# Designing a minibinder against a nucleotidase

Target nucleotidase sequence: MKIGIDLDDVLADSLPHFTQAFNRHFDLDIELPDAAWRIADRFPQISRREADDFFTELIESGFFSSRSLIPHAKEAVETLVDGGHDLYIITGRTPRDERITMDWLARVGVRSYFEAVVHRTCDPVERHKADVASGLALSLFIEDELTVALTVAETAIPVLLFDRPWNQSPLPGNVRRVESWHEALTQIAELNGGNGHQ

Starting minibinder sequence: MTAKEIAEKILAIDDKYEASKLLKELRDELVKEGKVNPEPYDELMKNVFNGYPIDYDEEYKKAGFTEEEAEVMEKILDKHGFGVYP

In silico complex, binder last:
Amino acid sequence: MKIGIDLDDVLADSLPHFTQAFNRHFDLDIELPDAAWRIADRFPQISRREADDFFTELIESGFFSSRSLIPHAKEAVETLVDGGHDLYIITGRTPRDERITMDWLARVGVRSYFEAVVHRTCDPVERHKADVASGLALSLFIEDELTVALTVAETAIPVLLFDRPWNQSPLPGNVRRVESWHEALTQIAELNGGNGHQ
Amino acid sequence: MTAKEIAEKILAIDDKYEASKLLKELRDELVKEGKVNPEPYDELMKNVFNGYPIDYDEEYKKAGFTEEEAEVMEKILDKHGFGVYP
């Protein structure tokens, strides 16, 4: 199968560390379940310029370079490639962060498993990911953000959604929640049925 | 539609995809009305979508915005969350 895989919070352990840095910078105590990336939108006292400056400084300090792999992500990616799947990273990160992303993938030892790493080409991010997924004719997409998962699913591409505090809503029939990479591999094998090993 | 009417429509809607399409129409109408310098405007918007650092006061001035027009554009960019986050 051709499988699209999100980067942040599917391969890289990003949002818990972003939330901690955000809390430290703005003197807040937001718990992880309260937010994805757009935490500042909940605080009228934080301007867009202040939030953008914080994020830019955080990235320049090595934030993306310092992330760890999500548990079992490397083994899962290796298993999928060994199973004959073609893998694509589709990220909402912008071209500004392309060098950082590619260096991180090489450092954690997974770069070679991906046919391509696609950075954001348009806004909003859910449209970018849906358009890339359709253009690549993906058979499956793996994501952590609800709005992206639902937007991709509208194109009839099935989605595996990693269970996260920020994505707790009822799902359409072609979106399935998974709690781990182990469960994701089980679901992928079931989608392939008797066909994926021939 | 005038550029002002397009901007008001963008501010009135919640659908980010529809807003991004109207933003492209807004650009074309602003150029047609002579309200922006096309190349500085297009460079500003490219940097917004790519998440590069922006001196907004300087870049809005280069694009040909009045202070009032720059405030409207800032509200459009803020409402729909165009820019930096993954």

All structures and effects here are computed, not measured, and come from comparing predicted interfaces.

## 1. E39I + P53T

Binder E39, in helix 3, has no lasting target contact, and loop residue P53 only grazes target T56. What happens when they become isoleucine and threonine?

Predicted affinity hardly moves, so the starting design remains the parent, the best design so far. I39 stays off the target, and T53 grazes target D53. Binder K16 gains a salt bridge to target E126, while binder N50, G51 and Y52 lose contacts with target T94 and R96. These changes may cancel out.

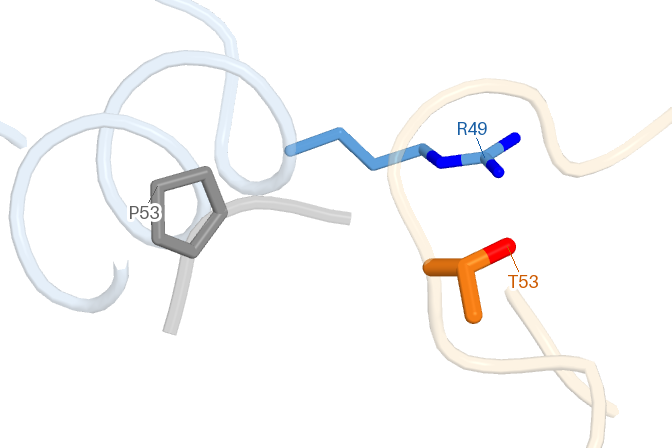
P53T near target R49, with the old binder laid onto the new pose, the old side chain gray, the new one orange and the target residue blue. Only one of the repeated predictions is pictured each time, with dashes for its possible hydrogen bonds; only those that persist from model to model count as bonds in the text.

## 2. Y17F

In helix 2, binder Y17 rests against target R127. Does its hydroxyl matter?

Predicted affinity stays about level, and the swap is not kept. F17 lies against target P124, E126, R127 and T151, but the wider contact brings no clear benefit. The hydroxyl appears dispensable.

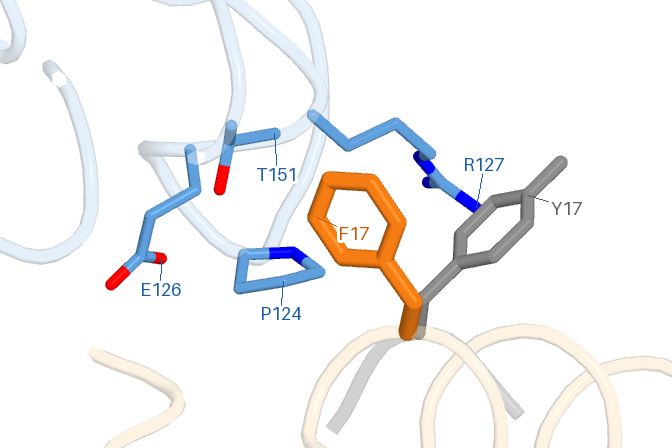
Y17F with target P124, E126, R127 and T151.

## 3. E74Y

Binder E74, in helix 5, forms a salt bridge with target R49. How does a tyrosine fare there?

Predicted affinity decreases, so E74 stays. The variant has no reliable placement on the target. Lost charge, added bulk or both could be responsible.

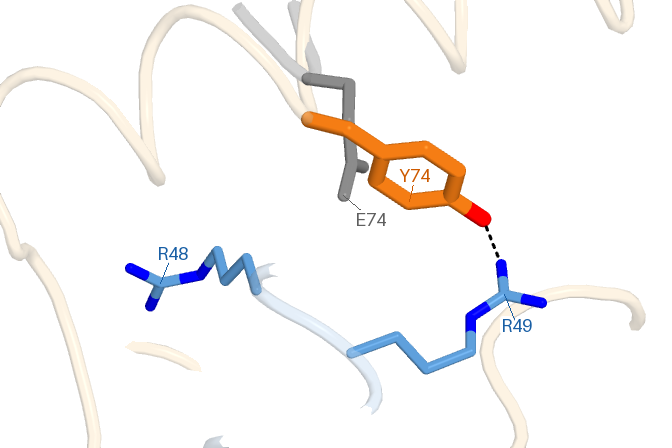
E74Y beside target R48 and R49.

## 4. D14N

Binder D14 sits in a loop with no consistent target contact. What does replacing its acid with an amide do?

Predicted affinity is essentially unchanged, and the parent stands. N14 also stays clear of the target, which probably explains why the charge matters little.

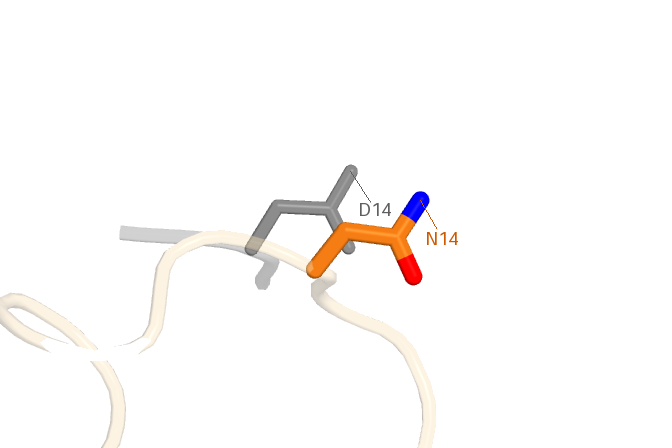
D14N, with no target residue near enough to draw.

## 5. Y17A + G83R

Binder Y17 leans on target R127, and the backbone of loop residue G83 hydrogen-bonds to target R120. What if the first shrinks and the second grows?

The pair decreases predicted affinity and is dropped. No dependable pose emerges. Arginine may crowd the loop or repel nearby target arginines, and alanine offers less packing surface, but this trial cannot separate the effects.

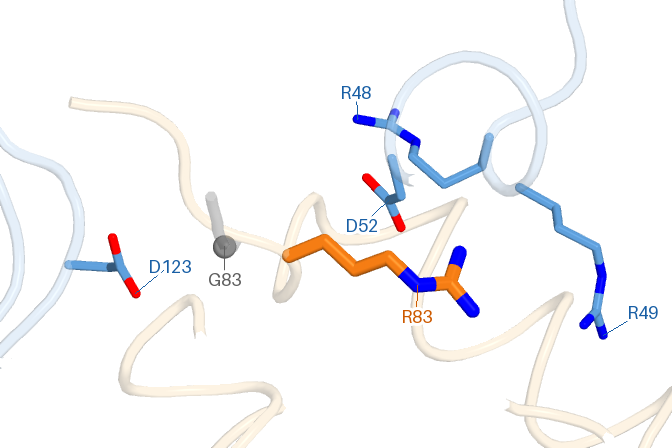
G83R with target R48, R49, D52 and D123.

## 6. Y60Q + Y85H

Binder Y60, in helix 4, just brushes target R49. Y85, in the binder's tail, nestles against target W37, R38 and F55, hydrogen-bonds to the backbone of target A51, and uses its own backbone to bond to target R120. Can smaller polar residues stand in for both?

Predicted affinity decreases, and both tyrosines stay. The pose is too uncertain to show new contacts. Histidine may cover the target's aromatic patch less well, though the swap at position 60 could equally be responsible.

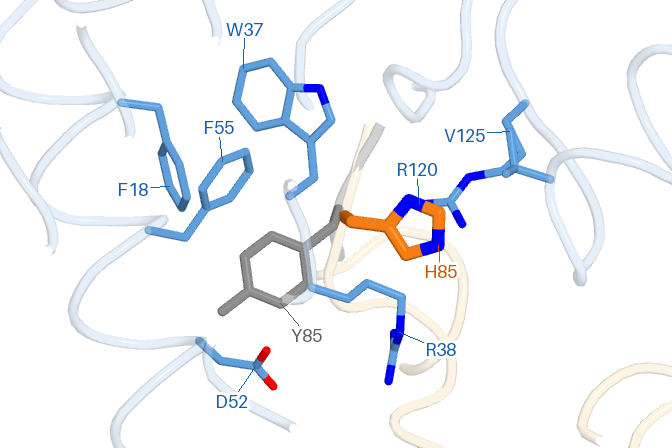
Y85H with target residues including W37, R38, F55 and R120.

## 7. K16R + E74A

Binder K16, in helix 2, touches target P124, while binder E74 pairs with target R49. What follows when one becomes arginine and the other alanine?

There is little change in predicted affinity, and neither swap is kept. R16 still touches target P124 and forms a salt bridge to E126, but sits near the target's positive R38. A74 only skims target R48, while binder Y56 and L77 gain hydrogen bonds to target D52 and R48, respectively.

These gains may offset the lost bridge to R49. Alternatively, that bridge is expendable, and E74Y suffers mainly from bulk.

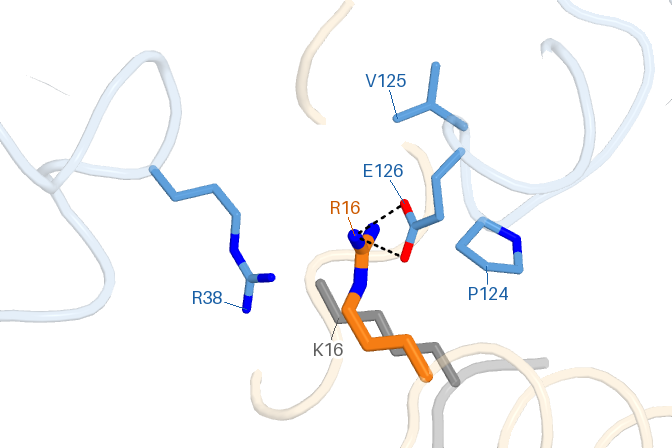
K16R with target R38, P124, V125 and E126.

## 8. Y17M

Does binder Y17 need an aromatic ring to lie against target R127, or will a flexible methionine do?

Predicted affinity holds roughly steady, and the parent keeps Y17. M17 makes the same contact, and binder K24 comes near the like-charged R127. Together with Y17F, this suggests that several sizeable, largely nonpolar side chains can serve here.

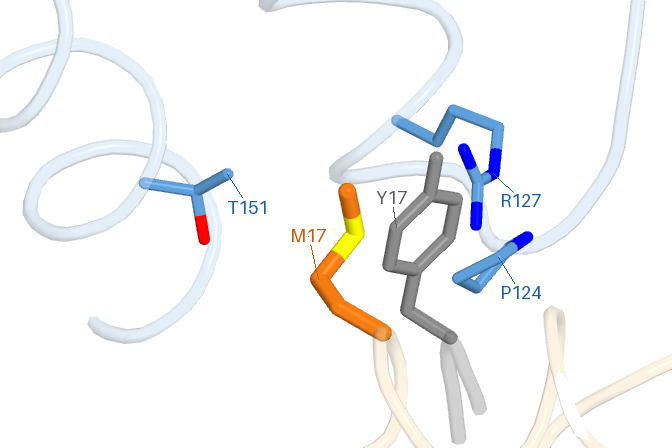
Y17M near target P124, R127 and T151.

## 9. Y60V

Binder Y60 makes only glancing contact with target R49. What does valine do in its place?

It decreases predicted affinity, so Y60 stays. The variant cannot be placed with confidence, and so slight an original contact does not explain the loss. The ring may support the binder's own fold, or the beta-branched valine may suit helix 4 poorly.

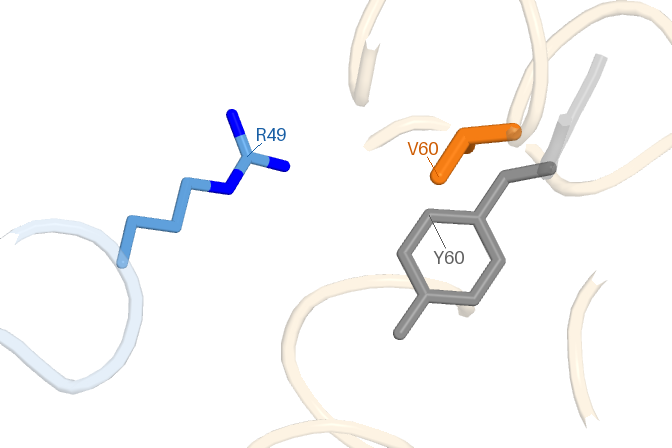
Y60V beside target R49.

## 10. S20F + Y56E

Binder S20, in helix 2, lightly touches target D123 and P124. Binder Y56, in helix 4, hydrogen-bonds to target R48 and lies against R49. What comes of adding a ring at one site and trading a ring for an acid at the other?

Predicted affinity decreases, and the parent is retained. The binding geometry is uncertain. F20 may be too large, or E56 may lose useful packing, but neither swap is isolated here.

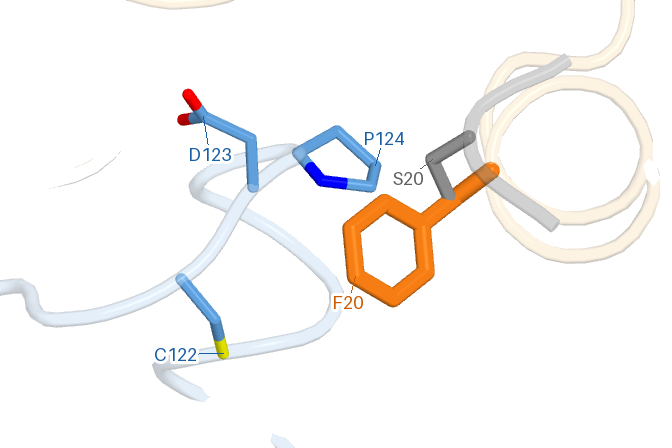
S20F with target C122, D123 and P124.

## 11. P86G

The binder's last residue, P86, sits against target W37, F55 and R93. What happens when this rigid proline becomes glycine?

Predicted affinity increases greatly, and the variant becomes the parent. G86 only brushes target W37, G92, R120, V125 and E145. Elsewhere, binder Y56 gains a hydrogen bond to target D52, binder D78 gains one to the backbone of target R48, and binder V84 shifts its packing from D52 to R48. Binder G81 loses its hydrogen bond to target R38, and D78 stops packing against R48.

Since glycine itself touches so little, the likely benefit is a small, flexible end that lets the rest of the interface settle.

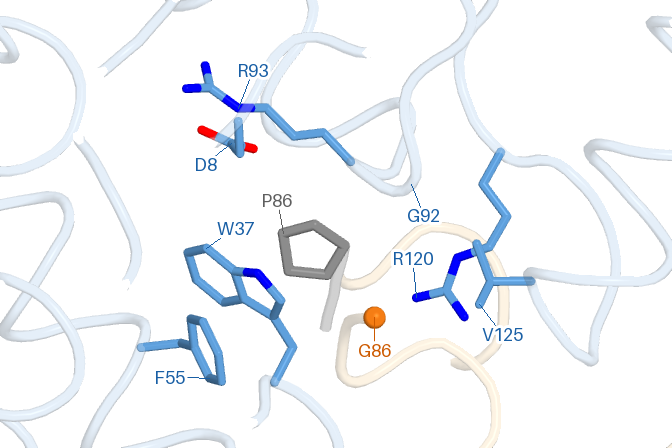
P86G with target residues including W37, F55, R93 and R120.

## 12. I13T + N50D

Binder I13 lies in a loop without steady target contact. Binder N50, in helix 3, touches target P95 and makes backbone hydrogen bonds with T94 and R96. How do threonine and aspartate compare?

Predicted affinity increases, and both swaps join P86G in the parent. T13 stays off the target, and D50 keeps only the bond to T94. Binder F49 now presses on target T94 and R120, and binder K16 on target R38, while binder F82 leaves target D123.

An acid may suit this arginine-rich surface, but the contacts give no clear explanation, and neither swap can be credited alone.

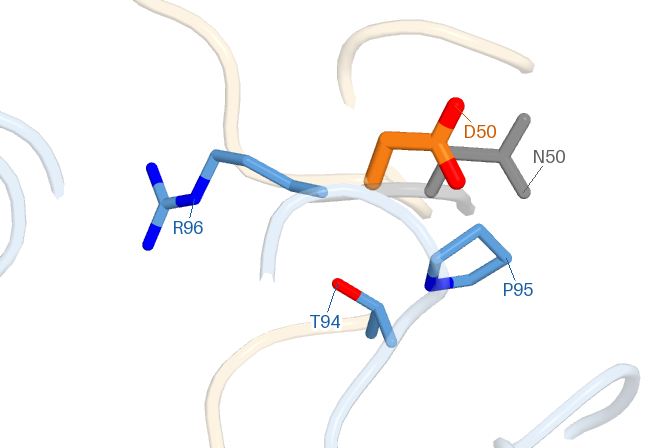
N50D with target T94, P95 and R96.

## 13. G86R

In the current parent, binder G86 lightly touches target R38, R120 and V125. What does a long, positive side chain do there?

Predicted affinity decreases sharply, so G86 stays. R86 forms a salt bridge with target D8, lies against target W37, F64 and R93, and makes a backbone hydrogen bond to R38. However, its charge sits close to that of R93. Binder K16 also loses its contacts with target R38 and D41, and binder V48 its bond to target R48. Filling this site seems to cost more than the new contacts return.

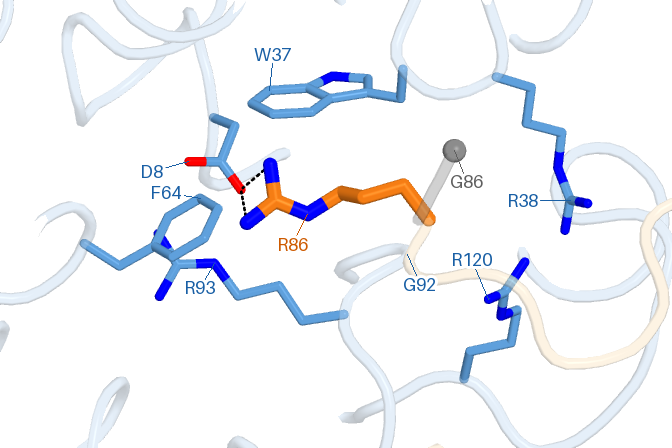
G86R with target residues including D8, W37, R38, F64 and R93.

## 14. G83A

The backbone of binder G83 hydrogen-bonds to target R120 and D123. What difference does one methyl group make?

The result is a large decrease in predicted affinity, and G83 is retained. A83 loses those bonds and merely grazes target R38 and R120. Binder L77 and F82 lose contacts with target R48, and binder F49 with target T94, despite some new contacts elsewhere. Glycine probably permits a backbone shape or close approach that a side chain prevents, which would also fit trial 5.

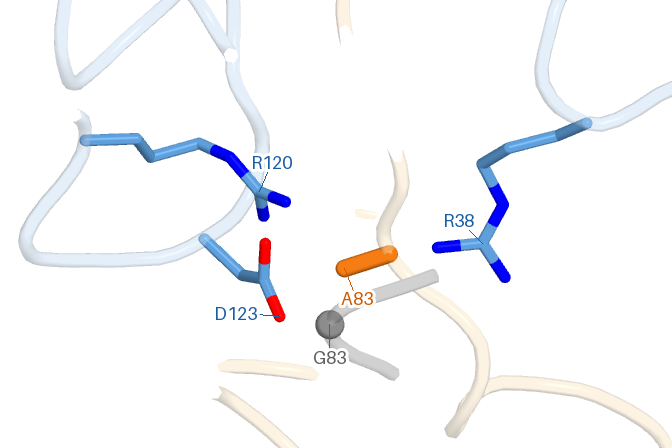
G83A with target R38, R120 and D123.

## 15. E74R

Binder E74 still forms its salt bridge with target R49. What if its charge is reversed?

Predicted affinity decreases steeply, and the swap is discarded. R74 finds no lasting target contact, and binder K16, V48 and F49 lose contacts with target R38, R48 and T94, respectively. Because alanine is tolerated alongside K16R, repulsion from R49 or added bulk is a likelier cause than the missing bridge alone.

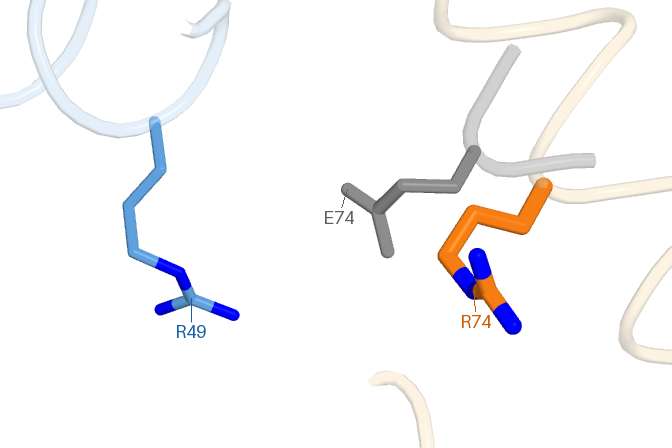
E74R beside target R49.

## 16. Y56L + E74P

Binder Y56 rests on target R49 and hydrogen-bonds to target D52, while binder E74 pairs with the same R49. How do leucine and proline fare?

Together they decrease predicted affinity greatly, leaving the parent in place. No trustworthy pose is found. Leucine cannot make tyrosine's hydrogen bond, and proline may distort helix 5, so either could contribute.

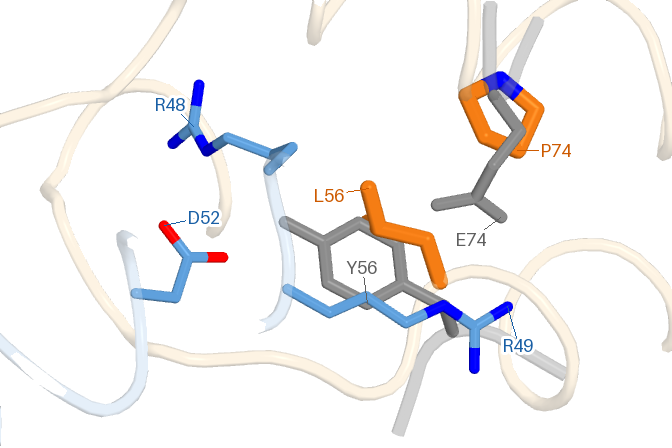
Y56L + E74P laid onto the earlier design's pose, with target R48, R49 and D52.

## 17. Y56E

With the rest of the parent intact, can glutamate replace binder Y56 in its contacts with target R49 and D52?

Predicted affinity decreases by a wide margin, and Y56 stays. The pose is again uncertain. Glutamate might attract the target's arginines, but it lacks the ring's packing surface and may repel D52. This swap alone could therefore account for the loss in trial 10.

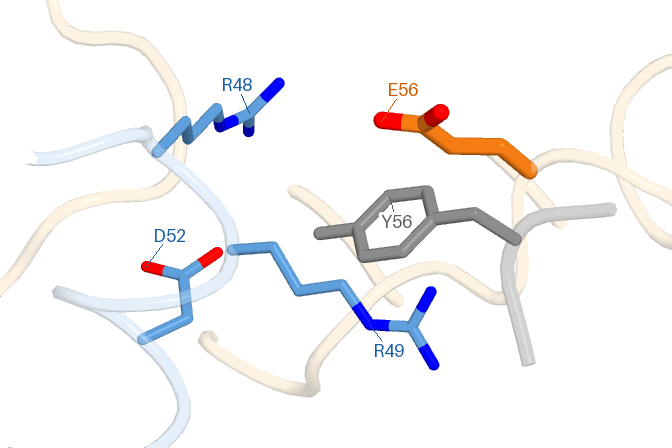
Y56E with target R48, R49 and D52.

## What this target wants from a binder

The best design comes from trial 12 and carries I13T + N50D + P86G. Its predicted affinity is far higher than the starting design's, and its interface is modelled with confidence.

Final sequence: MTAKEIAEKILATDDKYEASKLLKELRDELVKEGKVNPEPYDELMKNVFDGYPIDYDEEYKKAGFTEEEAEVMEKILDKHGFGVYG

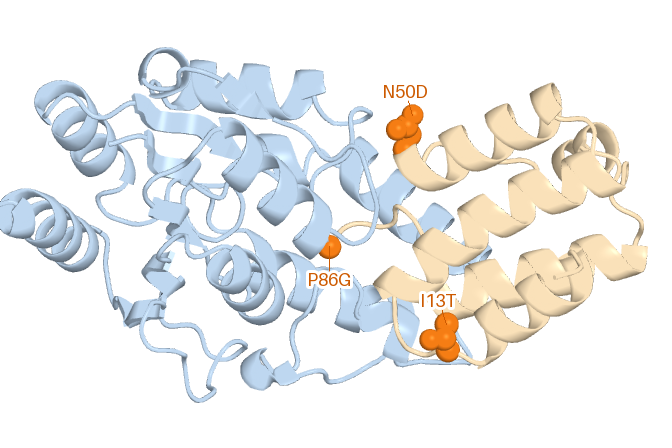
The final complex, with the target pale blue, the binder pale orange and side chains that differ from the start as orange spheres.

The predictions favor a binder that surrounds target R48 and R49, with tyrosine at binder position 56, leucine at 77 and acids at 57, 74 and 78, although alanine at 74 is tolerated alongside K16R. Binder F49 covers target T94 and R120 through D123, while backbone bonds from binder D50 and G51 reach target T94 and R96. D50 is favored together with T13. Binder K16 pairs with target D41, and position 17 accepts tyrosine, phenylalanine or methionine against target R127. In the binder's tail, the predictions favor glycine at 83 and 86, flanking V84 and Y85 as they rest on target F55.

They disfavor a side chain at binder position 83, proline or arginine at 86, tyrosine or arginine at 74, glutamate at 56 and valine at 60. At the binder's very end, leaving room appears more useful than adding contacts.